Engineer: The target is a DUF3297 family protein from Aquabacterium sp., possibly just one domain of it: MTDTAKPELPDHLSIDPRSPHHVREIFQHDIGVRFNDKDRFDVEEYCVSEGWIKVAAGKSVDRKGRPLMIKLKGKVEVFYR

The starting design is an 80-residue minibinder: SNFNFPGVEVEEDIQDLLDRNFGKYKGEIEKAVEKYPDAIQEAFYEALQKVDLKDDESAEKFYVYFVVIYKEIVKKLKKQ

Structure prediction before any mutation:
Amino acid sequence: MTDTAKPELPDHLSIDPRSPHHVREIFQHDIGVRFNDKDRFDVEEYCVSEGWIKVAAGKSVDRKGRPLMIKLKGKVEVFYR
Amino acid sequence: SNFNFPGVEVEEDIQDLLDRNFGKYKGEIEKAVEKYPDAIQEAFYEALQKVDLKDDESAEKFYVYFVVIYKEIVKKLKKQ
Repeated sequence: MTDTAKPELPDHLSIDPRSPHHVREIFQHDIGVRFNDKDRFDVEEYCVSEGWIKVAAGKSVDRKGRPLMIKLKGKVEVFYR
Repeated sequence: SNFNFPGVEVEEDIQDLLDRNFGKYKGEIEKAVEKYPDAIQEAFYEALQKVDLKDDESAEKFYVYFVVIYKEIVKKLKKQ
């Protein structure tokens, strides 16, 4: 029996448990995201292949009172810390 | 949409605000993106930390913050 290694980080991942891209076991680990060669700690969703991240836009909310998300396009690298 | 900050996507109601209030700046922003695309994205994000985009009045305040922050980011880039 082996202690299970960390799973490979998915191409598309969201911290929102309501998202179809939420993978609960991944979040038992500390995940790093680098966007345009800078570490970021505010990323709520990423897609490496499509090259974007989603971040909350301050305290702004959408029509339904949920945090306003903006998508920033660029180079995305993900890793376990 | 008729106006967007390249590399930034927002919800439809925010996009409508941008279209309504910032269409006149489209050419200037497109030229800036060709030279400093990451600065546009960063300034947009940082300005949203300062001002909620919810109406025309706040959109005007947002643009003021956006321009100031953009210029500071570009200034730092030129020092490198």

Analyst: All structures and binding outcomes here are computed rather than measured.

Engineer: Take G7->K with V10->Y, in a binder loop. G7 makes a backbone hydrogen bond to target K73, and V10 rests against target I70.

Analyst: The pair is predicted to diminish binding. K7 bonds to target K71 instead, Y10 moves to L68, and binder E9 switches its backbone partner from K71 to M69. The loop apparently slips two residues along the target strand, though either mutation could be responsible.

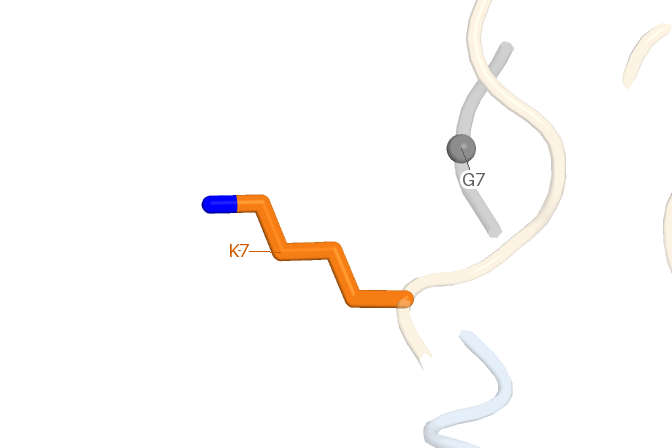
G7->K, with the old binder laid onto the new pose and no target residue near enough to draw; close-ups show old side chains gray, new ones orange and target residues blue. Only one of the repeated predictions is pictured each time, with dashes for its possible hydrogen bonds; a bond that most other predictions lack is treated as absent in the text.

Engineer: What about Q41->R and D52->E? Binder Q41, in helix 2, touches target L72 and hydrogen-bonds to the K73 backbone. Loop residue D52 contacts and hydrogen-bonds to target S60.

Analyst: Predicted binding falls sharply, and no reliable pose emerges. Arginine may be unwelcome near the target's lysines, but the two mutations can't be separated.

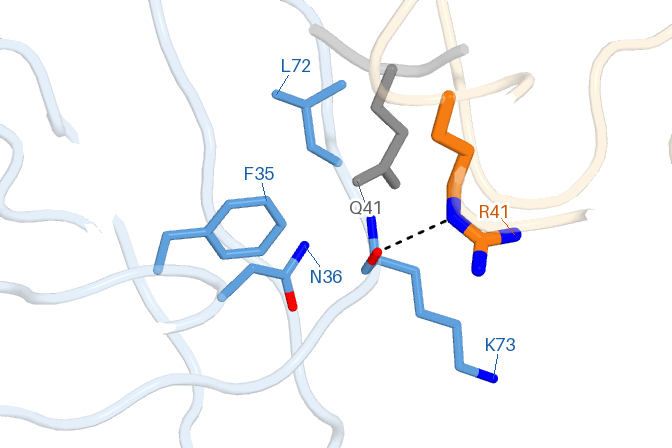
Q41->R beside target F35, N36, L72 and K73.

Engineer: Suppose Q41->H comes with Y45->D. Binder Y45, also in helix 2, hydrogen-bonds to target D42 and lies against V55 and I70.

Analyst: That is predicted to diminish binding greatly, leaving the binder's placement uncertain. Aspartate would remove the ring's packing and bring a negative charge toward D42, although histidine may also contribute.

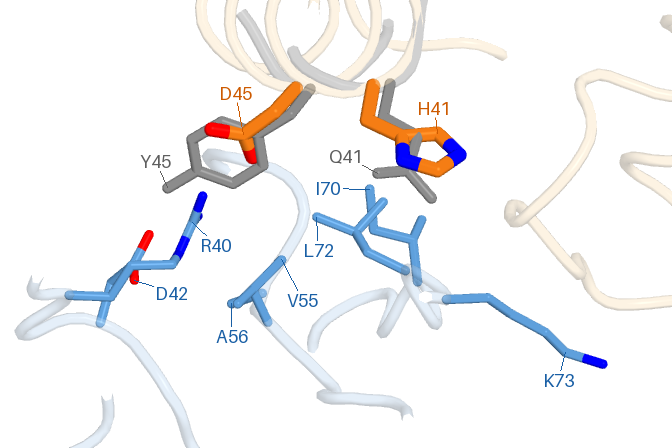
Y45->D and Q41->H laid onto the earlier pose, with target R40, D42, V55, L72 and K73.

Engineer: And E9->K alone? Binder E9 pairs its backbone with target K71, while its side chain touches K71 and K73 and forms salt bridges with both.

Analyst: The prediction is for much diminished binding, with no dependable pose. A positive charge between two lysines probably replaces attraction with repulsion.

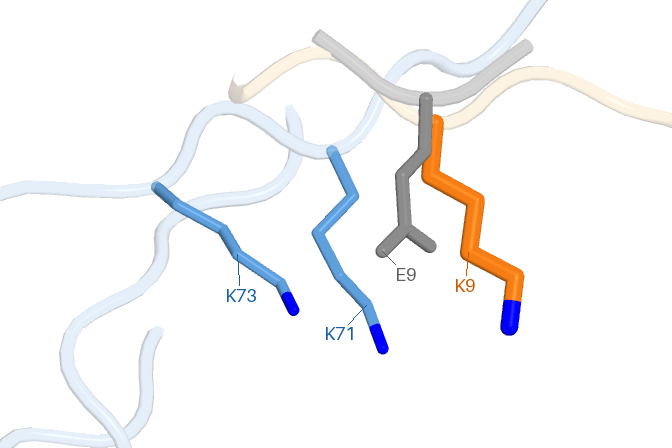
E9->K next to target K71 and K73.

Engineer: How does E11->P fare? In the binder's loop, E11 leans on target L68 and sits near the like charge of D62.

Analyst: It is predicted to boost binding, so this variant becomes the parent. Proline keeps the L68 contact without the negative charge. Relief from repulsion is a likely reason, and the ring may also steady the loop.

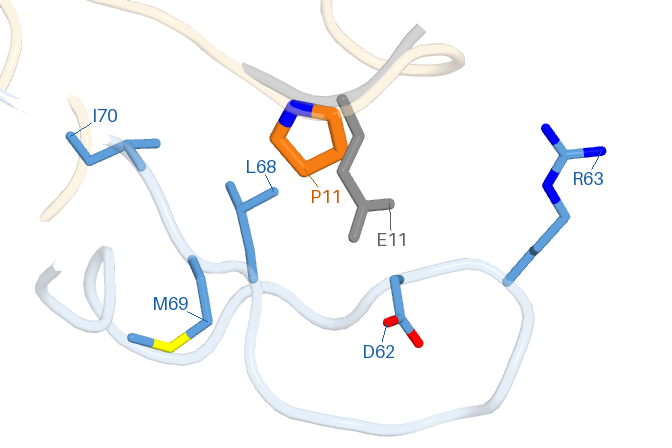
E11->P among target D62, R63, L68, M69 and I70.

Engineer: In the binder's helix 1, consider I14->M and V33->A. I14 packs against target L68, while V33 has no lasting target contact.

Analyst: Together they boost predicted binding, and both are carried forward. M14 only grazes target A57 and L68, and A33 stays off the interface, so the contacts don't explain the gain.

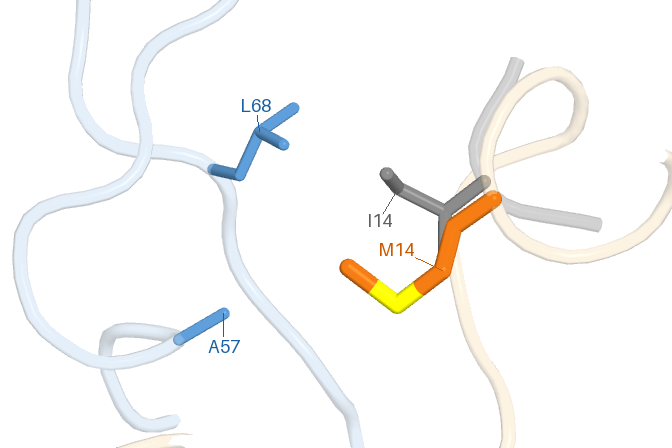
I14->M near target A57 and L68.

Engineer: In helix 2, what about E42->P with L48->A? Binder E42 forms a salt bridge with target K38, and L48 nestles against A57 and I70.

Analyst: Binding is predicted to diminish steeply. P42 loses the bridge, A48 reaches only A57, and binder V10 also lets go of I70. Thinner hydrophobic packing and a helix strained by proline are both plausible causes.

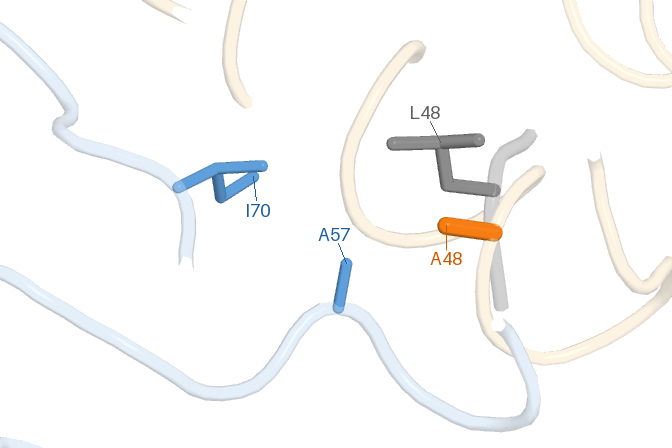
L48->A with target A57 and I70.

Engineer: Suppose L48->H is paired with D13->R. Binder D13, in helix 1, has a salt bridge to target R63.

Analyst: This variant is predicted to diminish binding. R13 now faces a like charge, and H48 keeps A57 but loses I70, though binder M14 picks it up. Hydrogen bonds from binder Q49 to G58 and D52 to S60 also disappear. Charge repulsion and a polar ring on a greasy patch could each cost something.

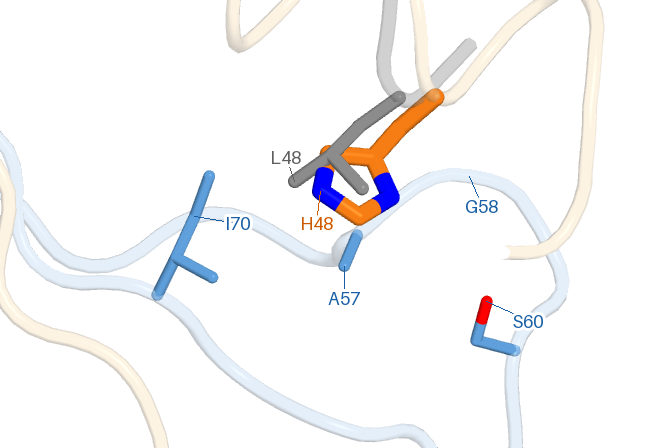
L48->H beside target A57, G58, S60 and I70.

Engineer: What happens with V10->W and Y45->W? In the parent, V10 touches target I70, and Y45 bonds to D42 while contacting V55 and L72.

Analyst: Expect a large drop in predicted binding. W10 touches target L68 and I70, and W45 spreads over R40, V55, A56 and I70 without the D42 bond. Binder L48 loses I70, and the bonds to G58 and S60 go too. The bulky rings seem to displace their neighbours.

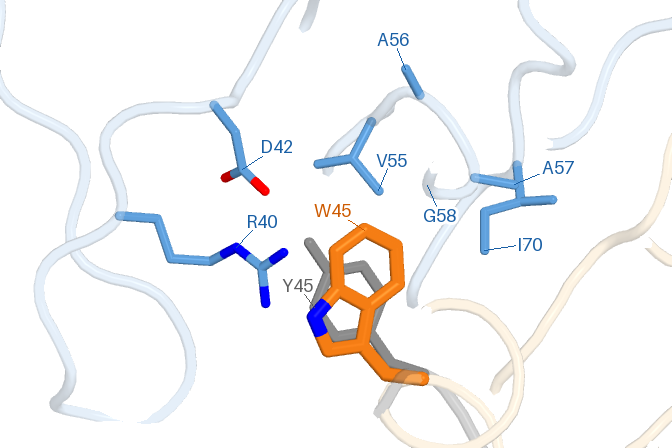
Y45->W amid target R40, D42, V55, A56 and I70.

Engineer: Take E9->P with P11->A. Binder E9 holds target K71 and K73, and P11 sits on L68.

Analyst: These are predicted to diminish binding severely, and no trustworthy pose results. Proline at 9 has neither a charge for the lysines nor a backbone NH to donate. Losing the ring at 11 may add to the damage.

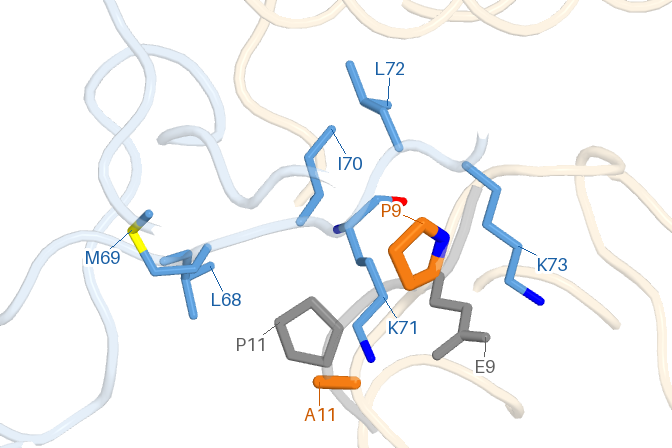
E9->P and P11->A laid onto the earlier pose, along target L68 through K73.

Engineer: How about D13->E with Y45->K, changing the binder's partners for target R63 and D42?

Analyst: Predicted binding is about unchanged, and the parent stays. E13 gives up R63 and touches L68. K45 keeps V55 and forms a salt bridge with D42, though it lies near positive R40. Binder E42 switches from K38 to R40, while V10 and Q41 lose some packing. Gains and losses may cancel.

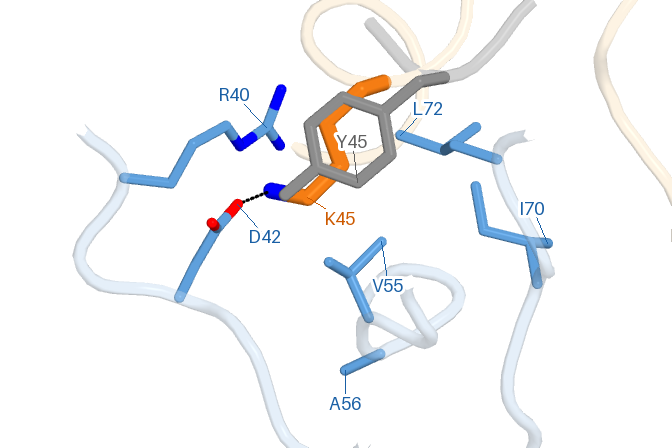
Y45->K near target R40, D42 and V55.

Engineer: And L48->F with Q49->K? Binder L48 covers target A57 and I70, and Q49 hydrogen-bonds to the G58 backbone.

Analyst: The prediction shows no real change in binding, so neither is kept. F48 retains both contacts, K49 makes no stable one, and binder V10 loses I70. Position 48 appears to tolerate another large hydrophobic side chain.

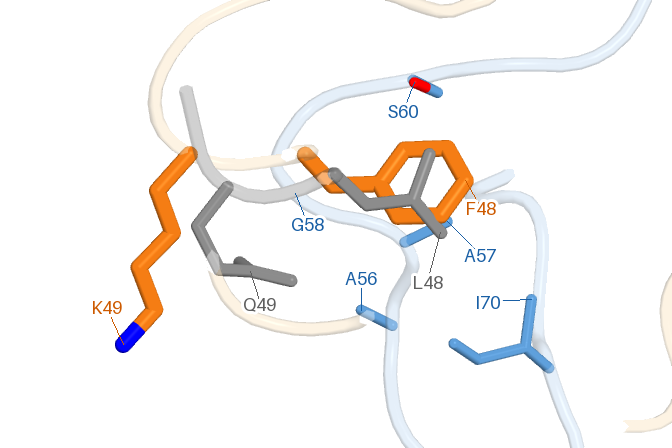
L48->F and Q49->K by target A56, A57, G58 and I70.

Engineer: What does E9->L do, at the binder position bridging target K71 and K73?

Analyst: It is predicted to diminish binding. Leucine preserves the backbone bond and packs against both lysines, but the salt bridges are gone. That suggests the negative charge itself matters.

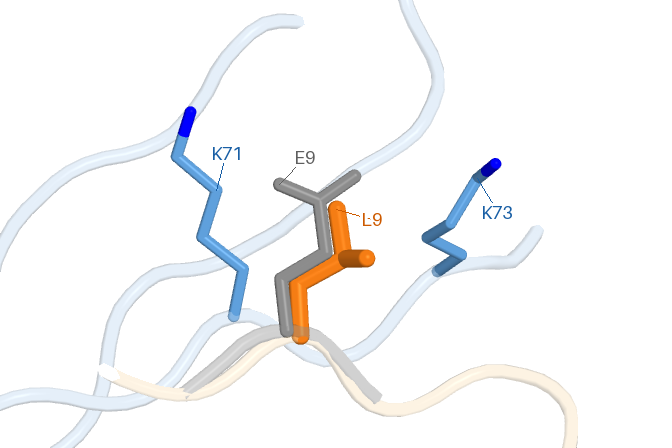
E9->L against target K71 and K73.

Engineer: And E9->R, facing those same lysines?

Analyst: Here predicted binding diminishes much further. R9 keeps only the backbone bond to K71, and binder Q49 loses its bond to G58. With the lysine and leucine variants, this suggests an order at position 9: negative first, neutral next, positive last.

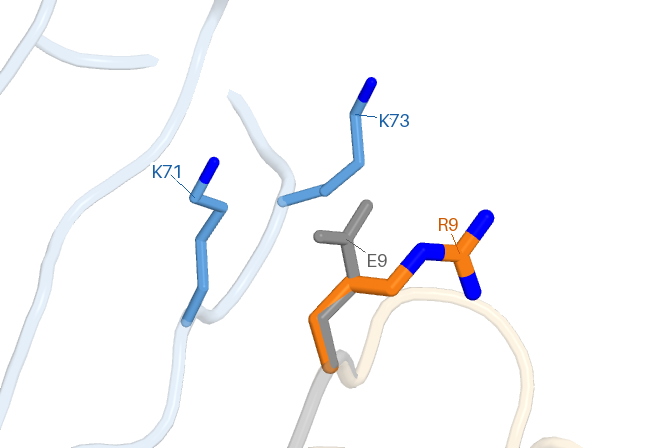
E9->R alongside target K71 and K73.

Engineer: Consider L17->I with D52->A. Binder L17, in helix 1, has no persistent target contact, and D52 touches and hydrogen-bonds to target S60.

Analyst: A boost in binding is predicted, making this the new parent. I17 remains off the interface, and A52 just brushes S60. That hydrogen bond seems dispensable, but the contacts don't explain the improvement or show which mutation provides it.

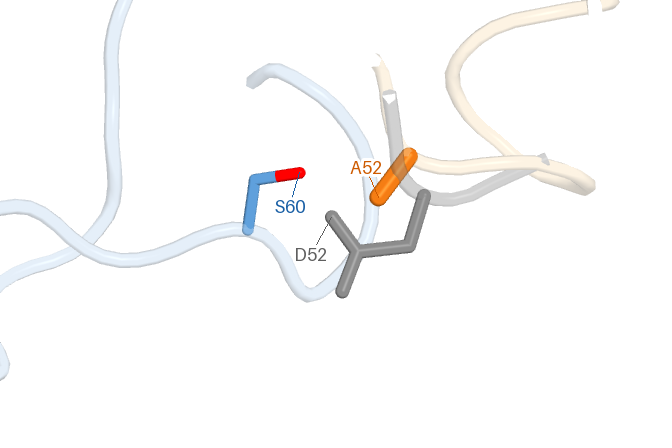
D52->A near target S60.

Engineer: What about G23->P? That glycine is in the binder's helix 1, without a steady hold on the target.

Analyst: The mutation is predicted to diminish binding. P23 makes no lasting contact either, yet binder D13 loses target R63 and Q49 loses G58, while M14 gains L68 and the L53 backbone bonds to S60. Proline may disturb the helix and shift the interface indirectly.

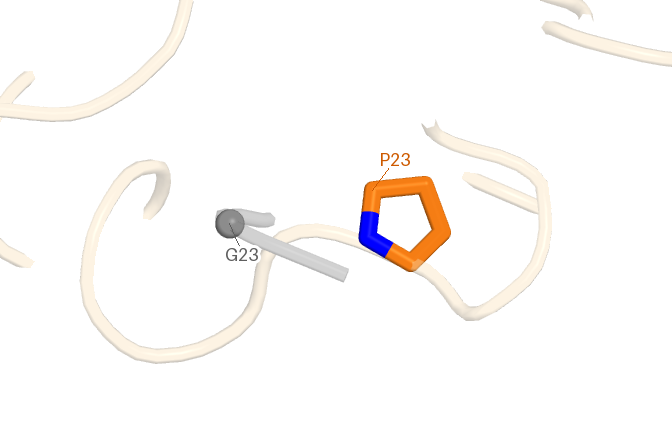
G23->P, with the old binder laid onto the new pose and no target residue within drawing range.

Engineer: Suppose G23->P comes with K61->E. Binder K61, in helix 3, also lacks any regular target contact.

Analyst: Binding is predicted to stay roughly level, and the parent stands. Neither new residue engages the target, so the contacts don't reveal why proline's penalty is absent here.

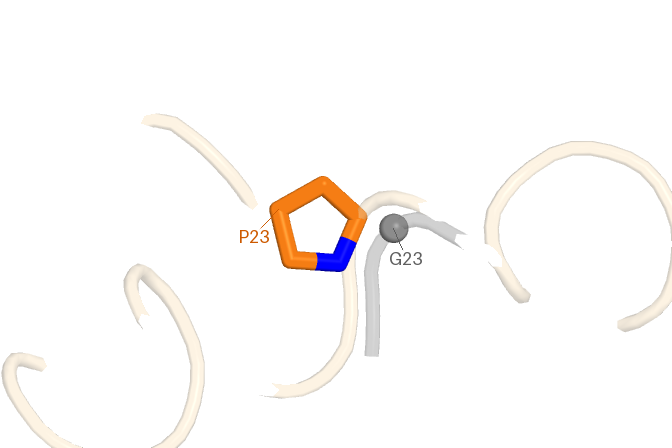
G23->P, with no target residue close enough to show.

Engineer: And K61->E by itself, at that same position off the interface?

Analyst: It leaves predicted binding essentially as it was, and is not kept. E61 still makes no steady target contact, which fits the lack of effect.

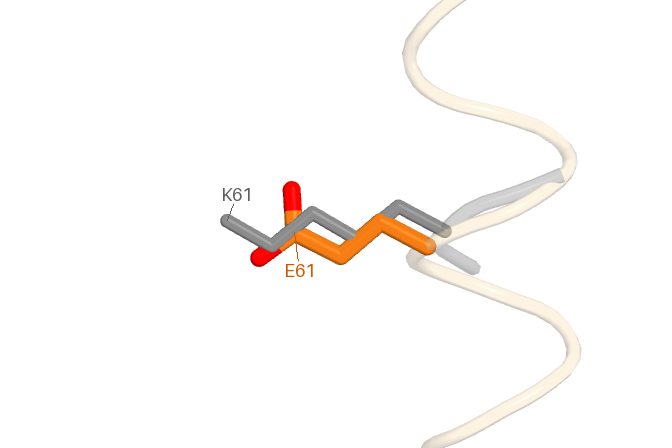
K61->E, with no target residue near enough to draw.

Engineer: Which design comes out best overall?

Analyst: The one carrying E11->P, I14->M, V33->A, L17->I and D52->A. It is predicted to bind far better than the starting design, with a confidently modelled interface: SNFNFPGVEVPEDMQDILDRNFGKYKGEIEKAAEKYPDAIQEAFYEALQKVALKDDESAEKFYVYFVVIYKEIVKKLKKQ

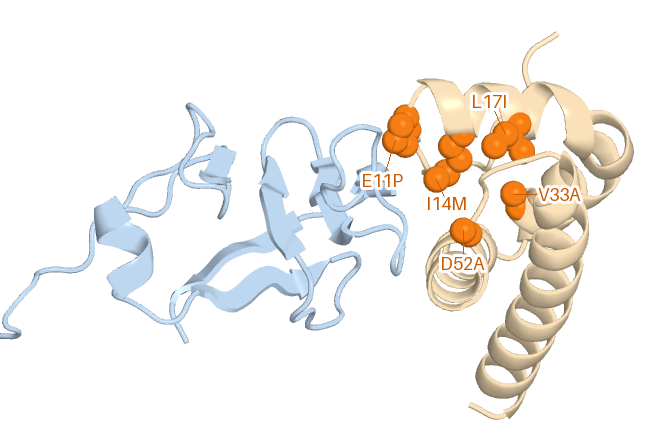
The final complex, target pale blue and binder pale orange, with side chains that differ from the start as orange spheres.

Engineer: So what does this target want from a binder?

Analyst: The predictions favor a loop running along the target's strand, with backbone bonds from G7 to K73 and E9 to K71, and with V8 and V10 against L72 and I70. The clearest preference is glutamate at binder position 9, between the two lysines. Uncharged proline suits 11, over target L68 and M69, and D13 supplies a negative partner for R63.

On the binder's helix 2, they favor hydrophobic cover for target I70 from F44 and from leucine or phenylalanine at 48, which also reaches A57. Position 45 seems to need a side chain that touches V55 and bonds to D42, as tyrosine and lysine do. Polar D38, Q41 and Q49 add hydrogen bonds, and E42 pairs with target R40. Alanine suffices at 52.

The predictions argue most directly against a positive charge at 9 and, in the parent tested, a negative one at 11. Proline in the helices looks risky. Bulky rings at 10, tryptophan or aspartate at 45, replacements for Q41, and small or polar residues at 48 also fare poorly, though only in paired mutations, so their individual effects remain uncertain.